Fitting a nanobody to a histidine phosphatase family protein

The surface this nanobody covers centres on a target helix bearing tryptophan, valine, aspartate and arginine, with nonpolar patches and a cluster of arginines and histidines nearby. The target is a histidine phosphatase family protein from Acidimicrobiales.

Target sequence: MVEPRYMPRSTMLHLVRHADAGSRTAWVGNDFERPLDEHGRLQAEAIGAALASRPVRRILSSPYVRCVDTVVPLGRILDLPVETCDELAEGSYVNSAFELLGSLASAEGDAVLCSHGDVIPGLLWVLDRYGLDIGELGRCKKGSIWELEVRDGRIVGAAYRHPRTFGA

Starting nanobody: QVQLQESGGGLVQAGGSLRLSCAGSGRGISLAGMAWFRQAPGKEREFVSSIRFSDDKTVYRDSVKGRFTIARDNAANAVYLQMNSLKPEDTAVYYCAALLEDSVDFYWGQGTQVTVSS

In silico complex, binder last:
């Protein structure tokens, strides 16, 4: 029996910024409940398709409706619940989100974390401080994915995926 | 803990300039870096620029590259953001943020309003 010479790919953590949700000033009601717009719903389907081939064990989201709805298609494809986490909400304390990220890095399998344009760059800025080459820290388009590579329970790499790269 | 005080916001006409400053205070603090975020009316808070204190590496969001410059003031645990060629789309509350050197503690300032009129 020949032993494999190839090691399995690294675990990935996927930081997803919620998809397009229209204008806050045009929305009547609580911003917490502002839904995805038509384009955002198409982006959510594309995100689900793009991540469906990964060994995702958990799907976590800010409790904001636009964040939850961004990852509902993935949850449907993989038959996984979308778990809401206050740590991922807009304006949250970035240290709490970072602790959550660390716990997921120590677990088996991929995780998806859907959040906002303040939390995601904040997390990347913390990782940059530890010497991680994050390249284009300033990029965080709606519907984009930052992919964090994990080895031995530590985040060792980061790569940005613009929404265009997966049809969104 | 760390207290951050932003200053320099105000009203300016399109094409004009403003300089924002942020100073960190607190006994015995050592910062690993500082950053600016902004929140425009009807939008989410988003990253603008950062500087890492160990090597002065700077990062900018694409829409401000070439117009905004972040720099540190070594003597004061402080940064400034020089904003040139301002556009109405730059109208926002600008928040300073700081990261401590010896922990993952991350602190926000209270924000300063920048309004760019046509």
């Amino acid at each position: 029996m020949v032993e494999p010479r190839y090691m399995p790919r690294s675990t990935m953590l996927h930081l997803v910024r919620h998809a397009d949700a229209g204008s806050r000033t045009a929305w009547v009601g609580n911003d917490f409940e502002r839904p995805l717009d038509e384009h955002g719903r198409l982006q959510a389907e594309a995100i689900g398709a793009a991540l469906a081939s990964r060994p995702v064990r958990r799907i976590l989201s800010s409790p904001y409706v636009r964040c939850v709805d961004t990852v509902v298609p993935l949850g449907r494809i993989l038959d996984l619940p979308v778990e809401t986490c206050d740590e991922l909400a807009e304006g949250s304390y970035v240290n709490s989100a970072f602790e959550l990220l660390g716990s997921l890095a120590s677990a088996e399998g991929d995780a998806v974390l859907c959040s906002h344009g303040d939390v995601i760059p904040g997390l990347l800025w913390v990782l940059d401080r530890y010497g991680l080459d994050i390249g284009e820290l300033g990029r965080c388009k709606k519907g984009s994915i930052w992919e964090l590579e994990v080895r031995d329970g530590r985040i060792v790499g980061a790569a940005y995926r613009h929404p265009r790269t997966f049809g969104a | 803990q760390v207290q951050l005080q932003e200053s320099g916001g105000g009203l300016v006409q399109a094409g004009g300039s403003l300089r924002l400053s942020c100073a960190g205070s607190g006994r015995g603090i050592s910062l690993a870096g500082m950053a600016w975020f902004r929140q425009a009316p009807g939008k989410e808070r988003e990253f603008v620029s950062s500087i890492r204190f160990s090597d002065d590496k700077t990062v900018y969001r694409d829409s401000v590259k070439g117009r905004f410059t972040i720099a540190r003031d070594n003597a004061a645990n402080a940064v400034y953001l020089q904003m040139n060629s301002l556009k109405p789309e730059d109208t926002a509350v600008y928040y300073c943020a700081a990261l401590l050197e010896d922990s993952v503690d991350f602190y926000w300032g209270q924000g300063t309003q920048v309004t760019v009129s046509s």

All structures and binding effects described here are computed, not measured. Numbering runs sequentially along each chain, without an antibody scheme. Each round alters the parent, meaning the best design so far.

Q: Round 1 makes Glu101Arg+Val104Pro+Phe106Ile in CDR3, the binder's third variable loop. Glu101 has a backbone hydrogen bond to target Arg129, and the other two have such bonds to target Asn95. Val104 also rests against target Asn95, Phe98, Val126 and Tyr130, and Phe106 against Val94 and Trp125. What happens?

A: Predicted affinity rises, and all three changes carry forward. Those hydrogen bonds disappear and Arg101 only grazes Arg129, but Pro104 meets Asn95, Phe98 and Val126, while Ile106 meets Val94, Trp125 and Val126. A stiffer loop or better nonpolar fit may help, though no single change can take the credit.

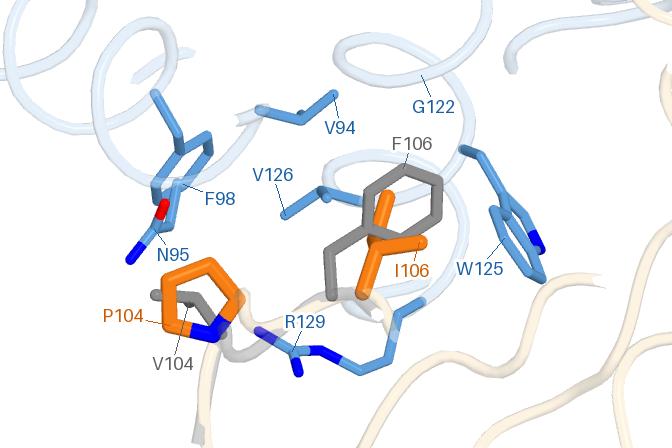
Phe106Ile and Val104Pro near target Val94, Asn95, Phe98 and Trp125, with old side chains gray, new ones orange and target residues blue. Each close-up shows one of several predicted models, with close polar atoms joined by dashes; the text follows the consensus of the predictions, so the two can differ.

Q: Binder Ser103 makes a backbone hydrogen bond to target Arg129. How does Ser103Pro fare in round 2?

A: Predicted affinity is about level, so the parent stays. Proline gives up that bond and merely brushes target Asn95, and some packing elsewhere is lost. Added rigidity may offset these losses.

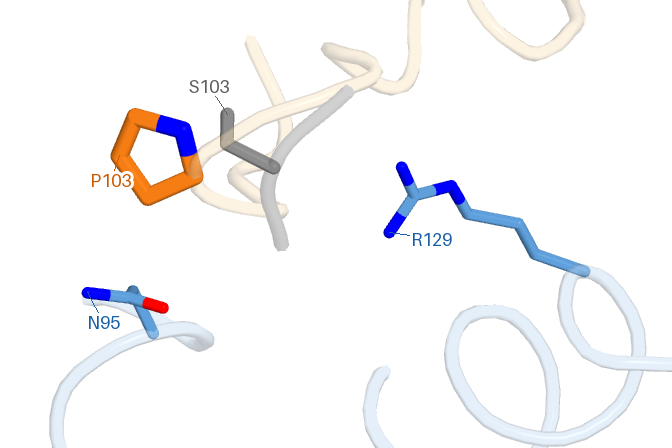
Ser103Pro with target Asn95 and Arg129.

Q: Round 3 tries Asp102Thr, at a CDR3 position in only faint contact with target Arg129. What is the effect?

A: This is a predicted gain, and Thr102 joins the parent. Its own contact remains faint, but in the binder's framework Phe37 gains packing against target Trp125, and Gly42 a backbone hydrogen bond to target Arg24. The benefit may be indirect, through loop shape or the removal of a charge.

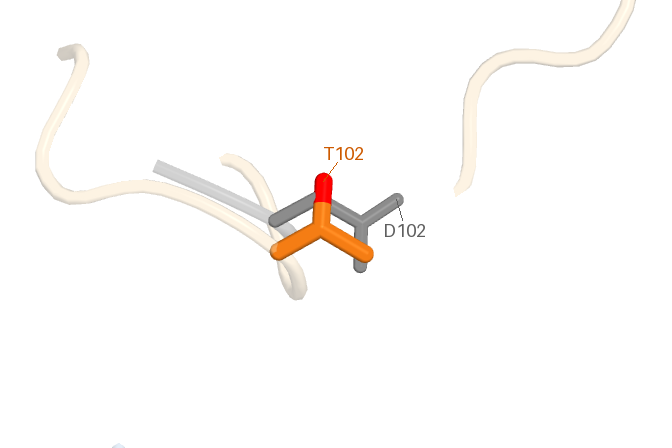
Asp102Thr, with no target residue near enough to draw.

Q: Round 4 combines Ala35Ser+Arg52Tyr+Thr102Gln. Ala35 in CDR1 lies against target Trp125, Arg52 in CDR2 forms a salt bridge with target Asp128 and hydrogen bonds to its backbone, and Thr102 skims target Arg129. What follows?

A: Predicted affinity falls sharply, and the parent is kept. The complex cannot be modelled reliably, so the new contacts are unknown. Losing the charge that pairs with Asp128 is a plausible cause, but the three effects cannot be separated.

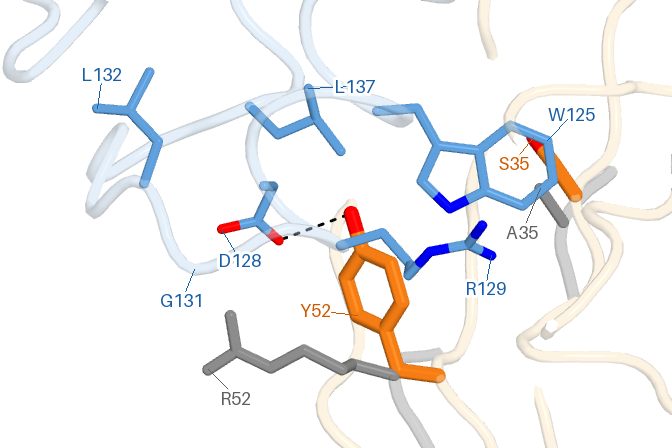
Arg52Tyr and Ala35Ser near target Trp125, Asp128 and Arg129.

Q: Binder Arg52 pairs with target Asp128, Val59 in CDR2 touches target Leu137, and Ala97 in CDR3 touches target Trp125. What does Arg52Thr+Val59Gly+Ala97Arg do in round 5?

A: The design is expected to be a much weaker binder and is set aside, with no dependable placement on the target. It removes a charge partner, strips a nonpolar side chain and adds bulk beside the tryptophan, any of which could be responsible.

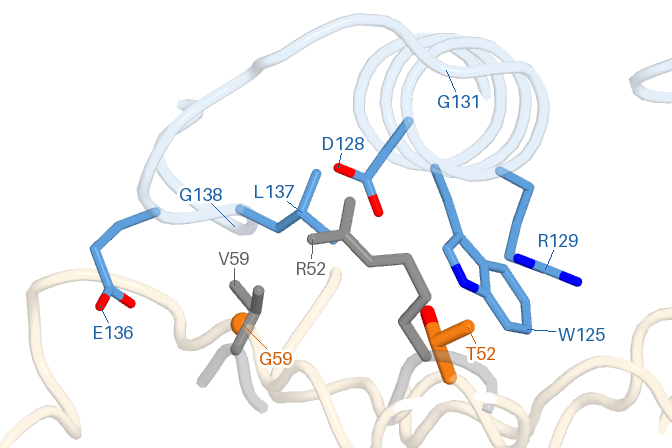
Arg52Thr and Val59Gly near target Asp128 and Leu137.

Q: Round 6 makes Ala97Met alone, replacing the binder's methyl group against target Trp125 with a longer nonpolar chain. How does it compare?

A: The predicted loss is large, and Ala97 stays. No trustworthy bound structure emerges. The space beside Trp125 probably admits only a small side chain, which would also fit the result with arginine in round 5.

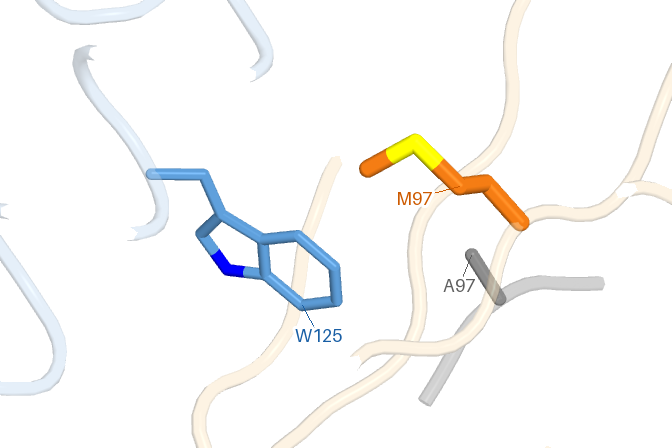
Ala97Met beside target Trp125.

Q: Asp105 in CDR3 hydrogen bonds to target Asn95. What comes of reversing its charge with Asp105Lys in round 7?

A: Predicted affinity falls, so the change is dropped. Lysine instead lies along target Tyr93 and hydrogen bonds to it. The framework contacts gained in round 3 vanish, as does a backbone hydrogen bond from binder Leu100 to target Arg129. The new partner apparently does not repay these losses.

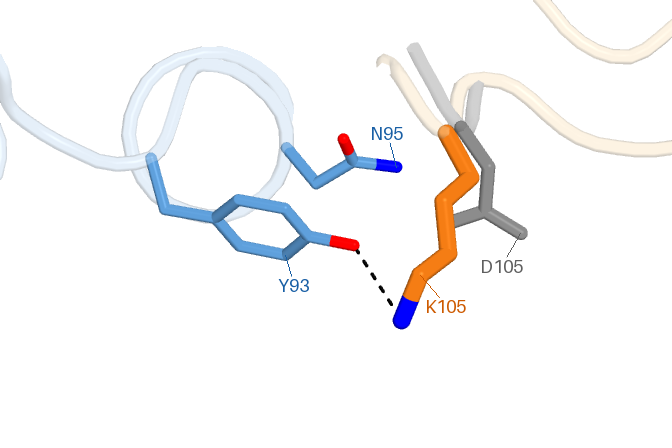
Asp105Lys with target Tyr93 and Asn95.

Q: Leu99 in CDR3 sits against target Trp125, Val126 and Arg129. Where does Leu99Phe lead in round 8?

A: It leads to a large predicted loss, and the parent stands. The binding arrangement is too uncertain to read contacts from. A rigid aromatic ring may need more room than this face of the helix offers.

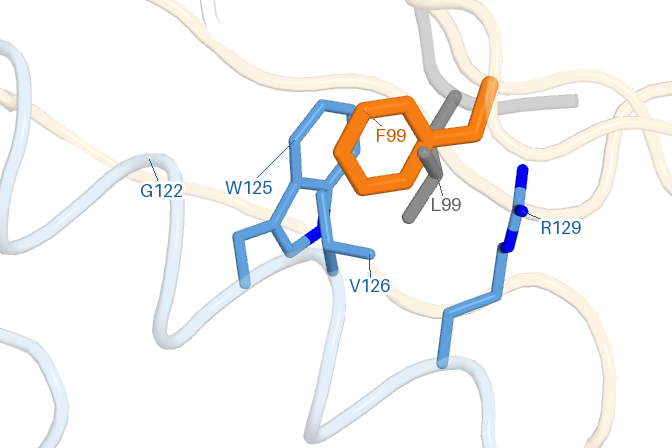
Leu99Phe near target Gly122, Trp125, Val126 and Arg129.

Q: Next along the loop, Leu100 has its backbone hydrogen bond to target Arg129. What about Leu100Trp in round 9?

A: This variant is expected to be a weaker binder, so leucine remains. Tryptophan keeps the same bond and adds nothing new, leaving the decline unexplained by the contacts.

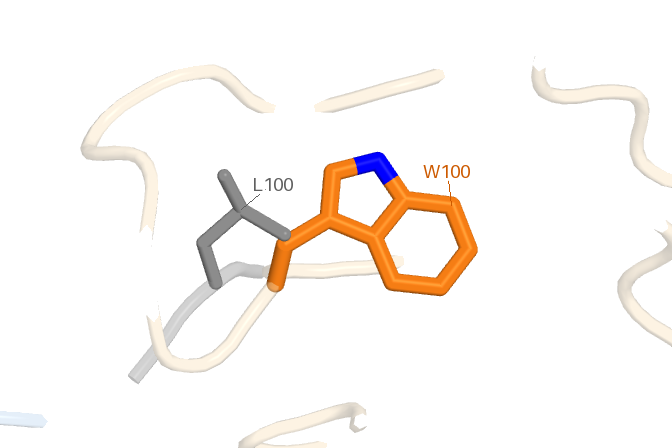
Leu100Trp, with no target residue within drawing range.

Q: Round 10 makes Leu99Lys+Pro104Val+Asp105Asn. In the parent, Leu99 meets target Trp125, Val126 and Arg129, Pro104 meets target Asn95 and Phe98, and Asp105 hydrogen bonds to Asn95. What is the result?

A: Predicted affinity drops steeply, and none of these changes is kept. Without a reliable model of the complex, blame is hard to assign. A long, charged side chain against Trp125 and Val126 is one suspect, though losing the proline or aspartate could contribute.

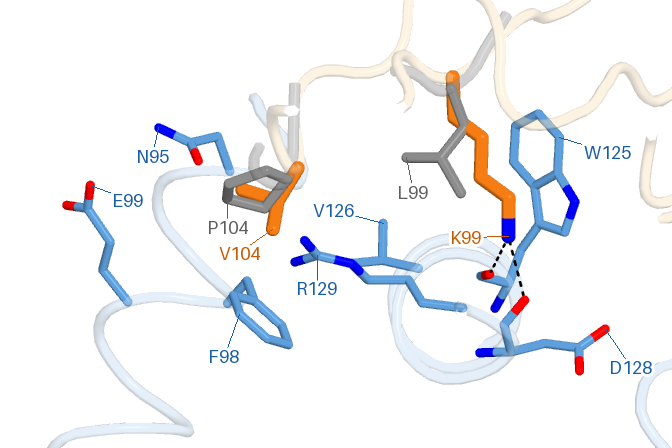
Pro104Val and Leu99Lys near target Asn95, Phe98, Trp125 and Val126.

Q: Ala32 in CDR1 rests against target Arg129. How does Ala32Asp do in round 11?

A: It brings a predicted loss, and alanine is retained. Aspartate keeps the packing and forms a salt bridge with Arg129, and binder Arg101 gains a backbone hydrogen bond to that residue. However, the framework contacts from round 3 are lost. The cost of partly burying a charge, or a shift in seating, may outweigh the new bonds.

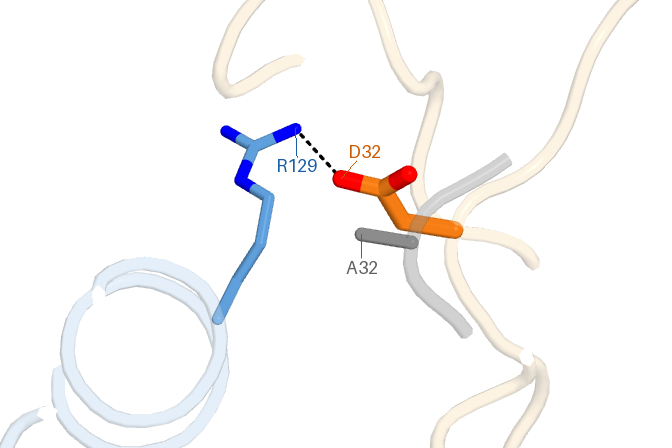
Ala32Asp beside target Arg129.

Q: Round 12 tries Asp105Gly, at the binder residue that hydrogen bonds to target Asn95. What does the prediction say?

A: A weaker binder is expected, and Asp105 stays. Glycine hardly reaches Asn95, and binder Gly42 loses its bond to target Arg24, although binder Arg101 and Ile106 gain contacts with target Arg129 and Gly122 respectively. Together with round 7, this suggests that aspartate's bond to Asn95 is worth keeping.

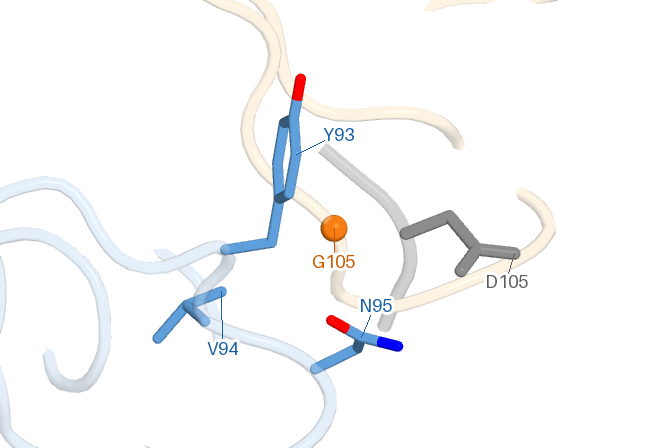
Asp105Gly near target Tyr93, Val94 and Asn95.

Q: Ala98 in CDR3 makes only glancing contact with target Trp125. What does round 13 show for Ala98Val?

A: Predicted affinity declines, leaving the parent in place. Valine's contact with Trp125 is just as marginal, so the interface offers no clear explanation. Its branched side chain might disturb the base of the loop.

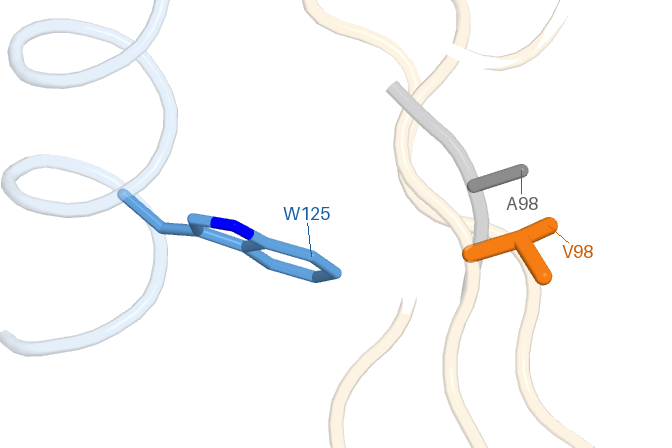
Ala98Val beside target Trp125.

Q: Round 14 makes Leu99Gly, at the binder position that meets target Trp125, Val126 and Arg129. How does it fare?

A: The predicted gain is large, and this design becomes the parent. Glycine only brushes Trp125 and Arg129, and binder Phe37 loses its packing against Trp125. Yet binder Lys57 gains a salt bridge with target Asp133, and Asp105 a backbone hydrogen bond to Arg129. Leucine may have been propping the surfaces apart, whereas small, flexible glycine lets them settle. Crowding would also fit the results with phenylalanine and lysine here.

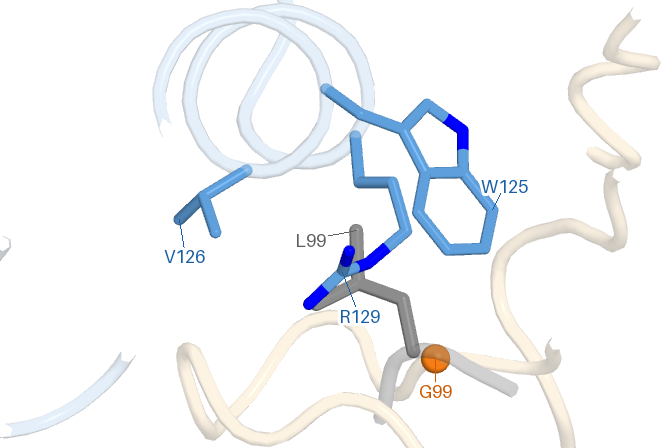
Leu99Gly near target Trp125, Val126 and Arg129.

Q: Round 15 combines Met34Leu+Arg101Asp+Ser103Thr. Met34 in CDR1 grazes target Trp125, Arg101 grazes target Arg129 and Tyr130, and Ser103 has a backbone hydrogen bond to Arg129. What happens?

A: Predicted affinity is essentially unchanged, and the parent is retained. Leu34 and Asp101 keep the same light contacts. Thr103 holds the bond to Arg129 and adds one to Tyr130, while binder Ala32 and Ser50 lose their packing against Arg129 and Trp125 respectively. These effects may cancel.

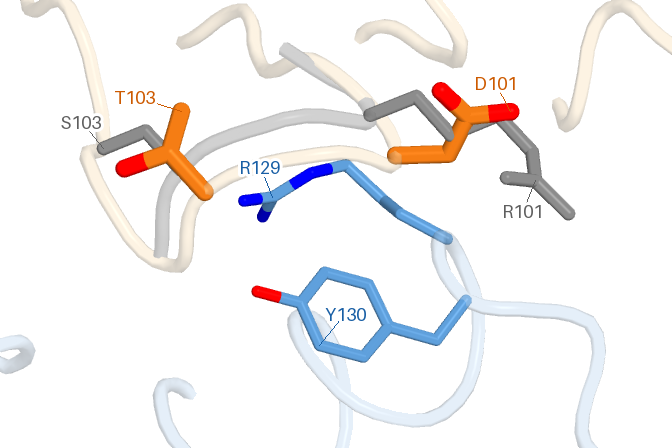
Ser103Thr and Arg101Asp near target Arg129 and Tyr130.

The best design overall comes from round 14 and carries Leu99Gly+Glu101Arg+Asp102Thr+Val104Pro+Phe106Ile. It is expected to be a much stronger binder than the starting nanobody, and its interface is modelled with confidence.

Final sequence: QVQLQESGGGLVQAGGSLRLSCAGSGRGISLAGMAWFRQAPGKEREFVSSIRFSDDKTVYRDSVKGRFTIARDNAANAVYLQMNSLKPEDTAVYYCAAGLRTSPDIYWGQGTQVTVSS

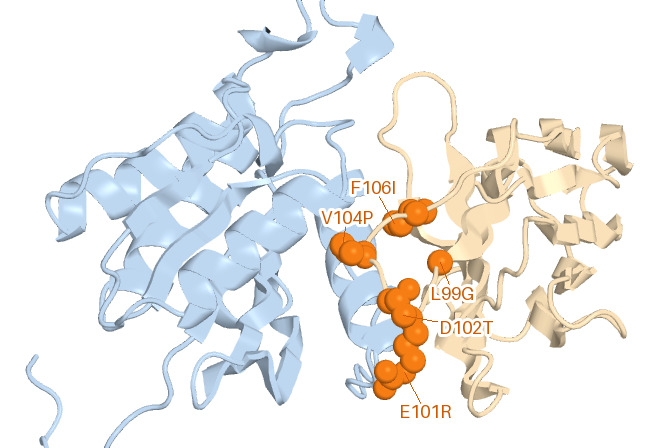
The whole final complex, with the target pale blue, the binder pale orange and side chains that differ from the start as orange spheres.

The predictions favor a binder that leaves room for target Trp125, with small side chains at binder positions 35, 50 and 97 and glycine at 99. Single changes support this at 97 and 99. Nearby, compact nonpolar Pro104 and Ile106 cover the target patch around Val94, Phe98 and Val126, and Asp105 hydrogen bonds to target Asn95. Target Arg129 is met by the CDR3 backbone and by Ala32, while threonine is preferred to aspartate at binder position 102.

Complementary charges surround this centre in the model. Binder Arg52 and Lys57 pair with target Asp128, Lys57 also with Asp133, binder Asp62 with target Arg139, and binder Glu44 with target Arg17, Arg24 and Arg66. Nonpolar binder Phe47 and Val59 cover target Leu137. None of these outer positions is tested alone.

The predictions disfavor added bulk at binder positions 97 to 100, replacing Asp105, and aspartate at 32 despite its salt bridge. On this surface, they favor making room for the helix over pressing larger side chains against it.